# A nanobody against a glutaredoxin domain

The starting design is a nanobody that sits across a helix and the neighbouring sheet of its target, a glutaredoxin domain-containing protein from unclassified Autographiviridae. All structures here are models, so every effect on binding is a prediction rather than a measurement.

Target sequence: MSFIVLSSSNCKWCQKAIKLLEDEGLDFQVRSVSDKPWLKTLMAQANLTTVPQVFRPDGQLVGGYEALQVYLGRH

Starting nanobody, numbered sequentially rather than by an antibody scheme: QVQLQESGGGLVQAGGSLRLSCAASGSLLTISAMGWYRQAPGKLRELVAAITFNGEISYADSVKGRFTISRDNAKNTVYLQMNSLKAEDTAVYYCNAFILPGGRLSEYWGQGTQVTVSS

Modelled complex:
């Protein structure tokens, strides 16, 4: 039951999203496109062209860093 | 609920070959990528190979030229042909399925199958 963060190397906003999850004490896993070129292709096919992309434990897309801030502020 | 069933592990002499299979059942969605990870005792789980629905393939450097991944999309089954096996290939091999369409991400793991390479 973890959030999933789609990320890349040298991504400032990915680091901010990860820190936000850490500060909230939430469980998460990171999947980096820098290590997984196939993941970048899948993201493009799903119209996800930027990182970070954050998913809830139930699999639903939250969005990027700003969307995560809004999501956590309401919950 | 997607379930992943691995098969084909076992004991083999160095230089030998094994073929792993992993069949996915229960998916109503196209499985975007399938692959194999492995974990040796005391080590972190590592990617071995992955293949997308469209046939794009990725390998870990340590297995390039020795392992071949393939996929039968009609059967939702992924295969790993492992040739020229070495002692360092000894690990539990886990099947992985990754589903991303529709703005939803789901990831599934098999229970693992032991591969042991003896010298």
């Amino acid at each position: 039951m973890s959030f999933i963060v789609l990320s890349s190397s040298n991504c400032k906003w990915c680091q901010k999203a990860i820190k936000l999850l850490e500060d909230e004490g939430l469980d998460f896993q990171v999947r980096s496109v820098s290590d997984k070129p196939w993941l970048k292709t899948l993201m493009a096919q799903a119209n996800l062209t930027t990182v970070p992309q954050v998913f809830r434990p139930d699999g639903q897309l939250v969005g990027g860093y700003e969307a995560l801030q809004v999501y956590l502020g309401r919950h | 609920q997607v379930q992943l069933q691995e098969s084909g592990g076992g004991l083999v002499q160095a230089g030998g070959s094994l073929r792993l299979s992993c069949a996915a059942s229960g998916s109503l969605l196209t499985i975007s990528a399938m692959g194999w990870y492995r974990q040796a005792p005391g080590k972190l789980r590592e990617l071995v190979a992955a293949i997308t629905f469209n046939g794009e393939i990725s390998y870990a450097d340590s297995v390039k030229g020795r392992f071949t991944i393939s996929r039968d999309n009609a059967k939702n089954t992924v295969y790993l042909q492992m040739n020229s096996l070495k002692a360092e290939d000894t690990a539990v091999y886990y099947c992985n399925a990754f589903i991303l369409p529709g703005g939803r991400l789901s990831e599934y793991w098999g229970q693992g199958t032991q591969v042991t390479v003896s010298s």

All three binder loops (CDRs) meet the helix carrying target Trp38 and Leu42. CDR3 also reaches the target's sheet at Ile4, Leu6 and Phe55, and forms backbone hydrogen bonds with target Gly59 and Leu61. Each variant is compared with the template, the best design so far. Mutations always refer to the binder.

## CDR3 and the target's sheet

Problem: Binder Arg104 lies against target Gly59 and hydrogen-bonds to the Asp58 backbone, while binder Leu105 packs on target Ile4, Leu6 and Phe55. What do R104F and L105I do together?

Solution: The variant ranks higher and becomes the template. Phe104 keeps the Gly59 contact without the hydrogen bond. Ile105 trades Leu6 for packing on Gly59 and retains the backbone bond there, while binder Leu100 loses target Ala46. A flat ring may suit the exposed glycine, and isoleucine favors an extended backbone, but their contributions cannot be separated.

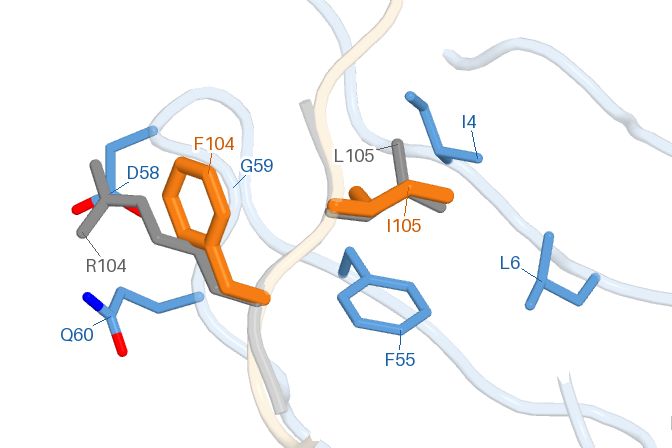
R104F and L105I near target Ile4, Leu6, Phe55 and Gly59, with old side chains gray, new ones orange and target residues blue. In every panel, a dashed line is a polar contact in that particular model; the text goes by what most predictions agree on, which may be fewer bonds.

Problem: Binder Leu100 nestles among target Leu42, Met43 and Phe55. How does L100Y fare?

Solution: It ranks far lower. No reliable pose emerges, so crowding by the larger ring is only a possible explanation.

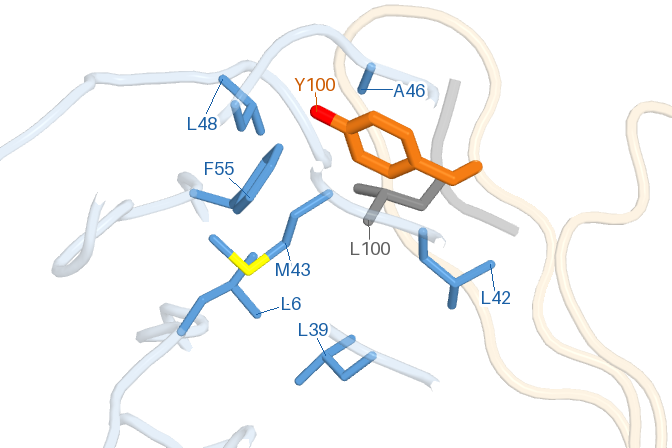
L100Y with target Leu42, Met43 and Phe55.

Problem: Binder Ile105 covers target Ile4, Phe55 and Gly59. What follows from I105A?

Solution: Predicted affinity is much lower. Ala105 keeps the backbone bond, but its packing shrinks to Phe55, and binder Phe98 loses target Leu42. The site apparently needs nonpolar bulk as well as backbone pairing.

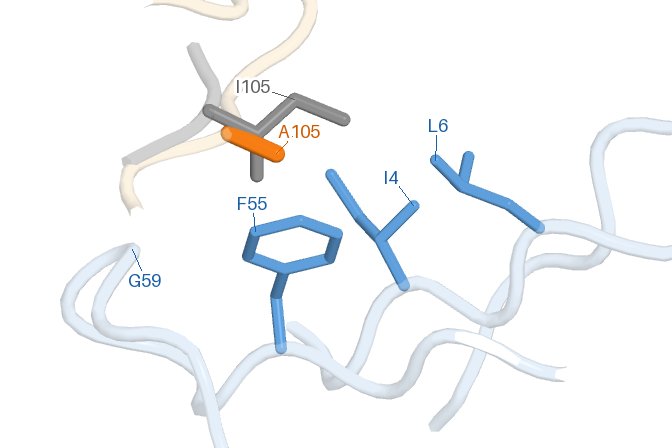
I105A with target Ile4, Leu6, Phe55 and Gly59.

## CDR1, CDR2 and the helix

Problem: Binder Ala33 touches target Trp38, and binder Glu56 packs against and hydrogen-bonds to target Thr41. What happens with A33L and E56D?

Solution: The pair is predicted to diminish binding sharply, and the model finds no dependable pose. Leucine may crowd Trp38, or the shorter aspartate may fall short of Thr41.

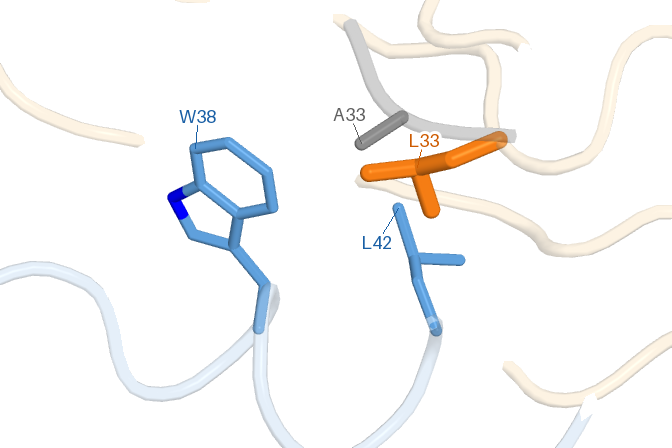
A33L with target Trp38 and Leu42.

Problem: Binder Ser58 grazes target Pro37 and Trp38, and binder Ile105 rests on target Ile4, Phe55 and Gly59. What is the effect of S58D with I105L?

Solution: This variant is expected to hurt binding badly. Binder Asp58 packs on Pro37 and Trp38, while Leu105 regains Leu6 in place of packing on Gly59. A charge against nonpolar rings could be costly, though the return to leucine may also matter.

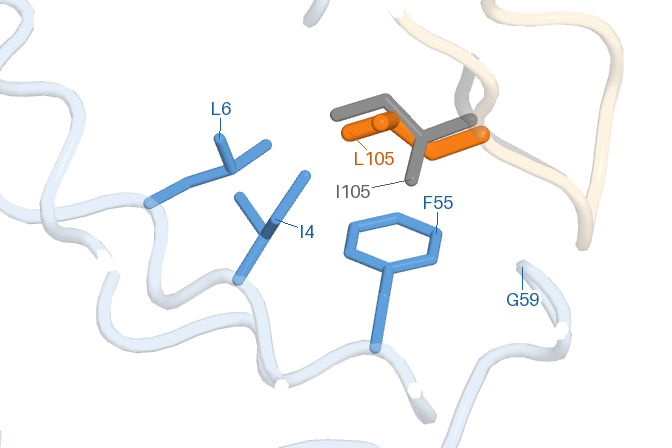
I105L with target Ile4, Leu6, Phe55 and Gly59.

## Along the CDR3 loop

Problem: Binder Leu100 occupies the patch formed by target Leu42, Met43 and Phe55. What does L100K do?

Solution: It ranks far lower. Lys100 only brushes target Gln45 and Ala46, and the nanobody shifts, gaining some helix contacts but losing others and the backbone bond to target Leu61. The nonpolar patch probably cannot accommodate a charge.

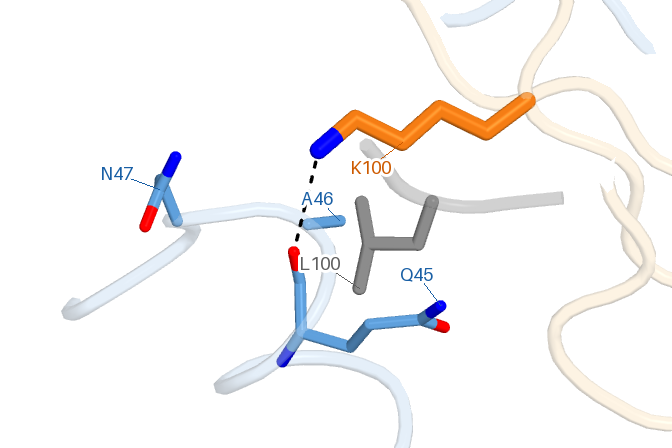
L100K with target Gln45, Ala46 and Asn47, the template laid onto the variant's pose.

Problem: Binder Gly103 forms a backbone hydrogen bond with target Leu61. How does G103R compare?

Solution: The mutation is predicted to boost binding and enters the template. Arg103 preserves the bond and also packs on Leu61, plausibly through the nonpolar stem of its side chain.

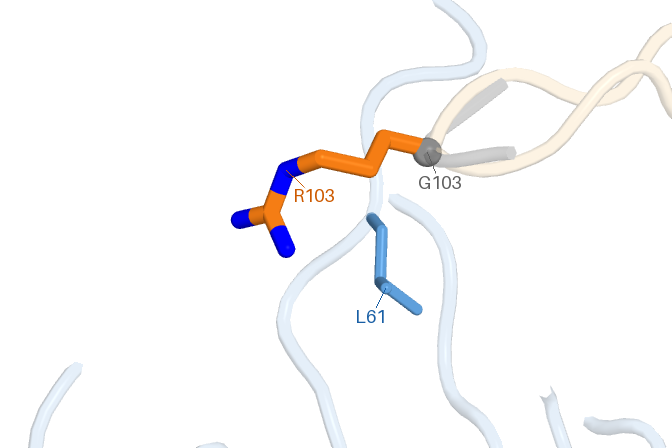
G103R with target Leu61.

Problem: Binder Phe98 spans target Trp38, Leu39 and Leu42. What comes of F98L?

Solution: Predicted affinity is lower. Of the three, Leu98 reaches only Trp38, and a new contact there from binder Glu56 does not compensate. The broad ring seems necessary to bridge this helix face.

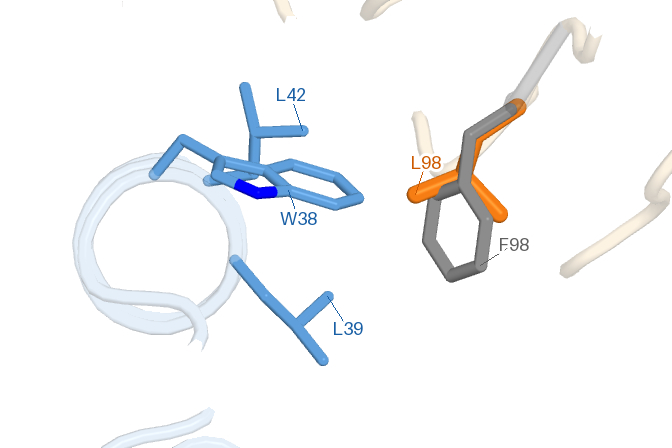
F98L with target Trp38, Leu39 and Leu42.

Problem: Binder Gly102, at the loop's tip, skims target Ala46, Leu48 and Phe55. What does G102A change?

Solution: The variant ranks lower. Ala102 keeps just a faint touch on Ala46. Such light contacts explain little, and the loop's shape may matter more.

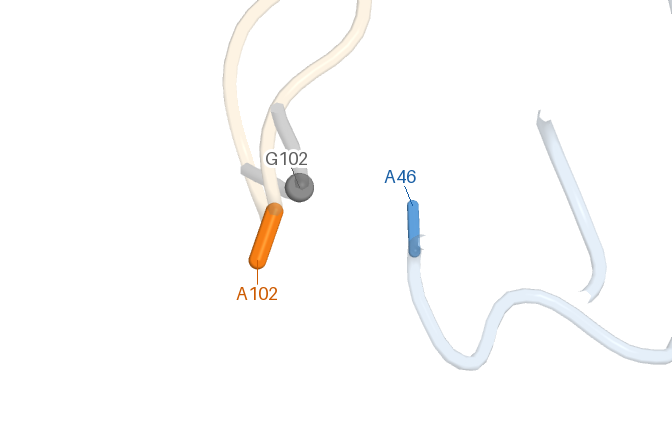
G102A with target Ala46.

Problem: Binder Leu100 still packs on target Leu42, Met43 and Phe55. What about L100P?

Solution: It is expected to hurt greatly, and no trustworthy pose is found. Proline has less reach and constrains the backbone, either of which could unseat the loop.

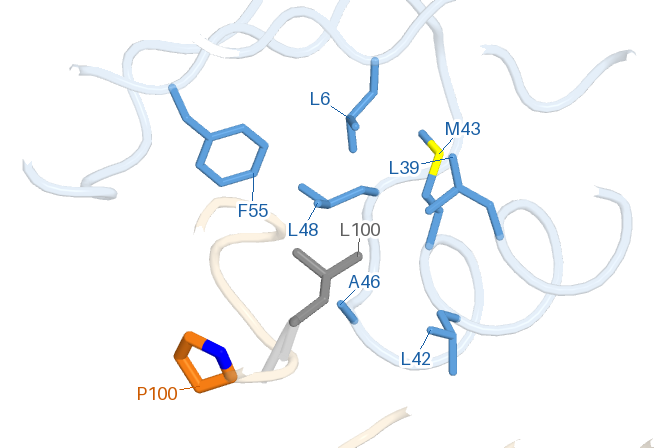
L100P with target Leu42, Met43 and Phe55, the variant laid onto the template's pose.

## Target Trp38 and the tip of CDR3

Problem: Binder Ala50 meets target Trp38, and binder Phe104 lies on target Gly59. How do A50K and F104Y perform together?

Solution: They are predicted to diminish binding. Both new residues keep those partners, but several contacts disappear, including binder Ala33 with Trp38 and binder Tyr37 with target Lys36. The long, charged lysine may disturb its neighbours, although the tyrosine cannot be ruled out.

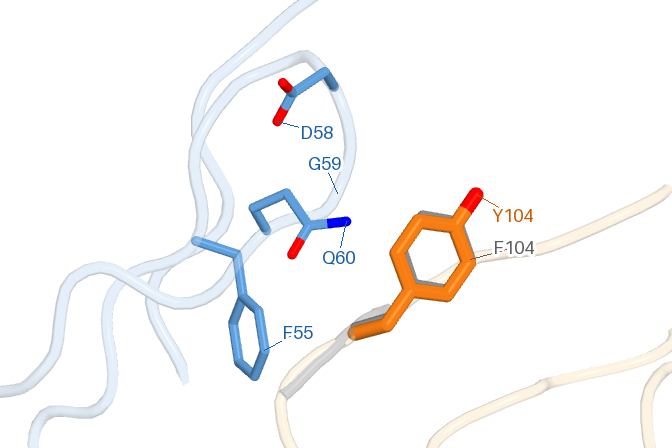
F104Y with target Phe55, Asp58, Gly59 and Gln60.

Problem: Binder Ala50 presents a single methyl group to target Trp38. What results from A50G?

Solution: Predicted affinity is far lower. Gly50 hardly reaches the ring, suggesting that even a little nonpolar packing matters here. Glycine may also loosen the binder's strand.

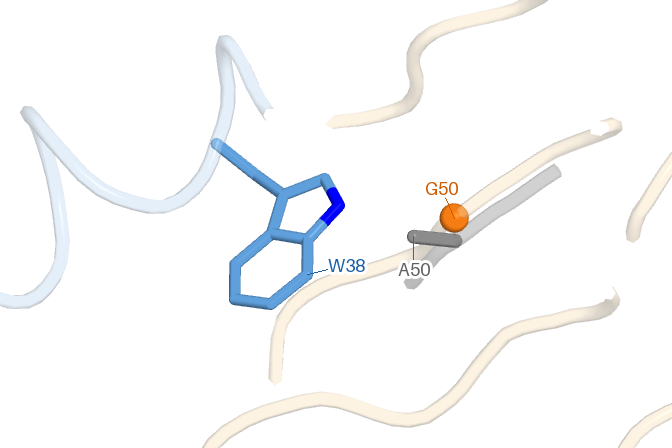
A50G with target Trp38.

Problem: Binder Gly102 passes lightly by target Ala46, Leu48 and Phe55. How does G102D rank?

Solution: It ranks much lower. Asp102 makes no lasting contact with the target. A carboxylate may be unwelcome beside this nonpolar surface, or it may reshape the turn.

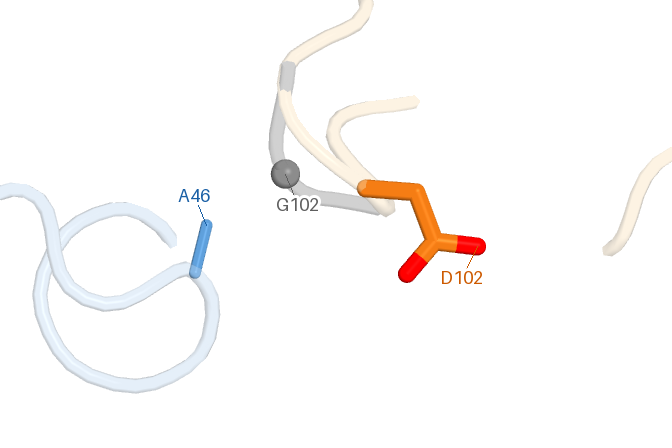
G102D with target Ala46.

Problem: Binder Leu100 contacts target Leu42, Met43 and Phe55 in a template that now carries Arg103. What does L100Y do in this setting?

Solution: It is again expected to hurt, though less severely. This time Tyr100 settles on the same patch, adds target Leu6 and hydrogen-bonds to target Gln53. These extra contacts do not explain the decline, but fitting the ring and burying its hydroxyl may carry a cost.

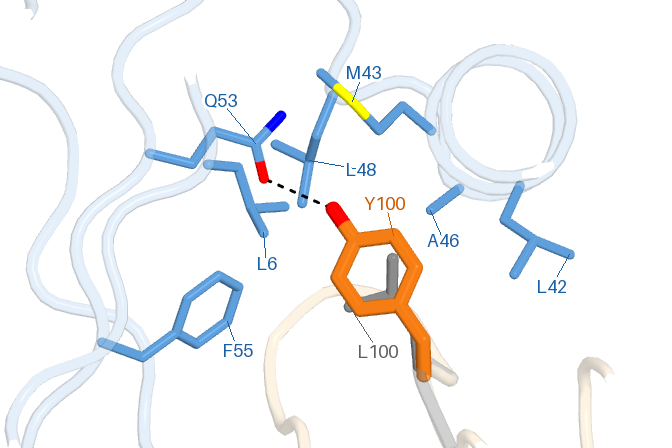
L100Y with target Leu6, Leu42, Met43, Gln53 and Phe55.

Problem: Binder Gly102 has only glancing contact with target Ala46, Leu48 and Phe55. What is the effect of G102P?

Solution: Predicted affinity is higher, and Pro102 is carried forward. It merely brushes Ala46, just as alanine did, so contacts do not account for the gain. Proline may hold the turn in a suitable shape that alanine and aspartate cannot enforce.

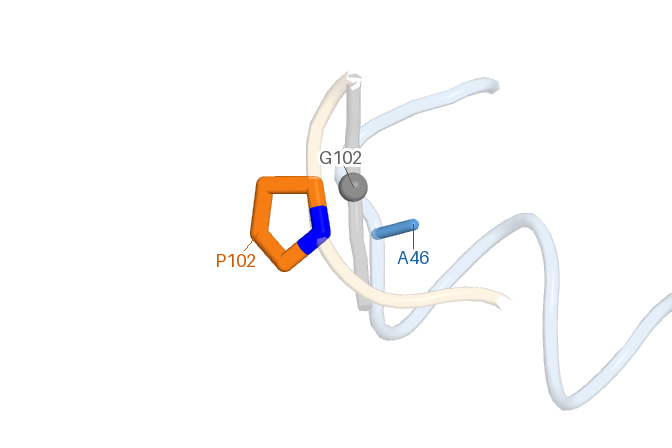
G102P with target Ala46.

Problem: Binder Ala50 packs on target Trp38, while binder Ser106 has no regular target partner. What do A50I and S106A bring?

Solution: The pair is expected to help and joins the template. Ile50 packs on Trp38, as binder Glu56 now does, while Ala106 stays clear of the target and binder Tyr37 loses target Lys36. Fuller nonpolar cover of Trp38 would fit the glycine and lysine results, but S106A could contribute indirectly.

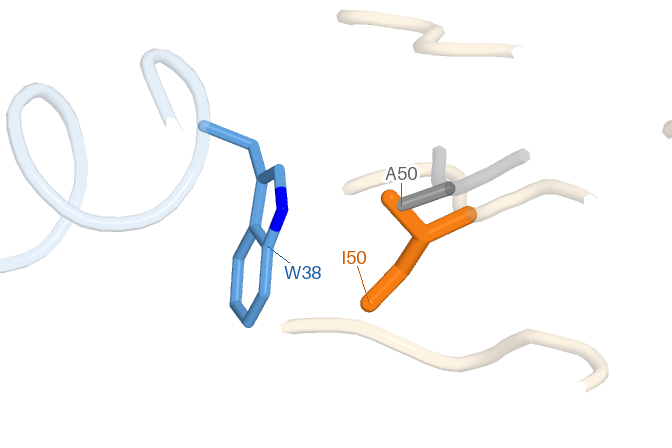
A50I with target Trp38.

## Around the helix and Gly59

Problem: Binder Ala33 sits against target Trp38, and binder Pro101 grazes target Ala46. What happens with A33N and P101L?

Solution: The variant ranks lower. Asn33 contacts target Leu42 instead of Trp38, and binder Ser32 loses Leu42. Leu101 only brushes target Ala46 and Leu48, though binder Leu100 gains packing on target Leu6 and Leu48. Either a polar group against the helix or a looser CDR3 could be responsible.

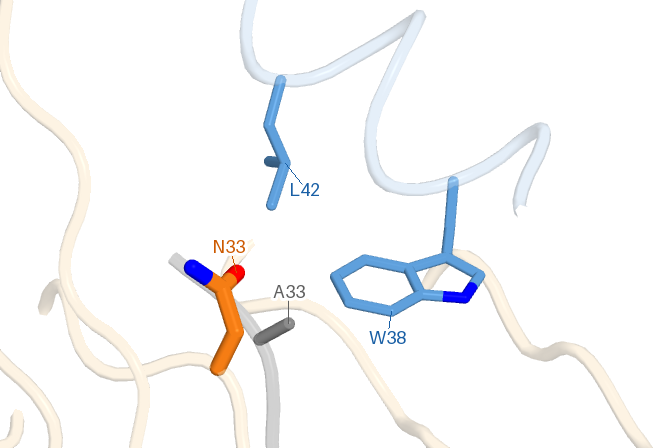
A33N with target Trp38 and Leu42.

Problem: Binder Phe104 rests on target Gly59. How does F104N fare?

Solution: It is predicted to diminish binding greatly. Asn104 still touches Gly59, so the partner is unchanged. A small amide probably covers this stretch of backbone less well than a broad ring.

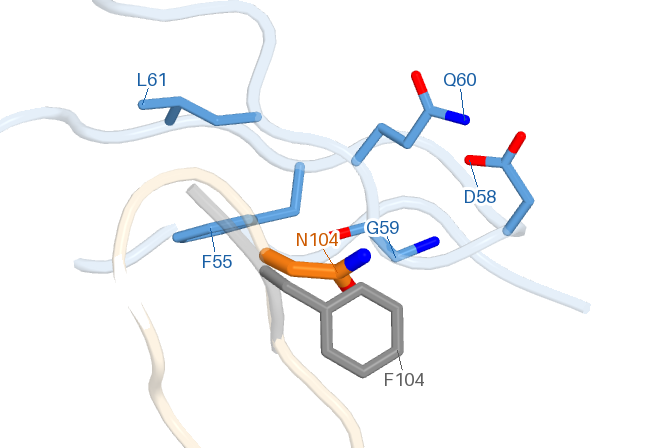
F104N with target Asp58, Gly59 and Gln60.

Problem: Binder Ser32 and Thr52 both pack on target Leu42. What follows from S32W and T52K?

Solution: Predicted affinity is much lower, with no credible pose. Larger side chains may not fit so close to the helix, but neither mutation is tested alone.

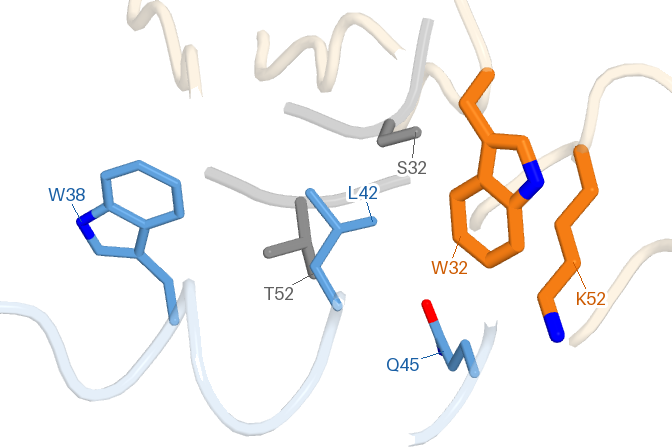
S32W and T52K with target Trp38, Leu42 and Gln45.

## What this target wants from a binder

The best design combines A50I, G102P, G103R, R104F, L105I and S106A. It ranks far higher than the starting nanobody, and its interface is predicted with confidence.

Final sequence: QVQLQESGGGLVQAGGSLRLSCAASGSLLTISAMGWYRQAPGKLRELVAIITFNGEISYADSVKGRFTISRDNAKNTVYLQMNSLKAEDTAVYYCNAFILPPRFIAEYWGQGTQVTVSS

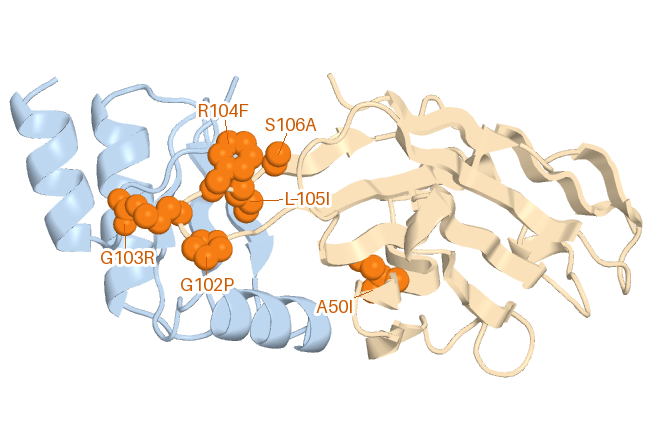
The final complex, with the target pale blue, the binder pale orange and side chains that differ from the start as orange spheres.

The predictions favor close nonpolar packing on the helix and sheet. Binder Phe98 bridges target Trp38, Leu39 and Leu42, and binder Leu100 suits target Leu42, Met43 and Phe55 better than any replacement tried. Target Trp38 appears to want a nonpolar side chain at binder position 50, with isoleucine in the best design. Small residues remain at binder positions 32, 33 and 52, although these were only changed in paired mutations.

Further along CDR3, the models favor proline at 102, arginine at 103, phenylalanine at 104 and isoleucine at 105, with backbone bonds to target Leu61 and Gly59 intact. At the rim, binder Glu56 hydrogen-bonds to target Thr41, and binder Glu107 keeps its salt bridge to target Arg31, whose contribution is untested.

The predictions discourage trimming the side chains at binder positions 50, 98, 104 and 105, and placing lysine at 100 or aspartate at 102. They also warn against choosing a residue simply because it touches more of the target, as tyrosine at 100 shows.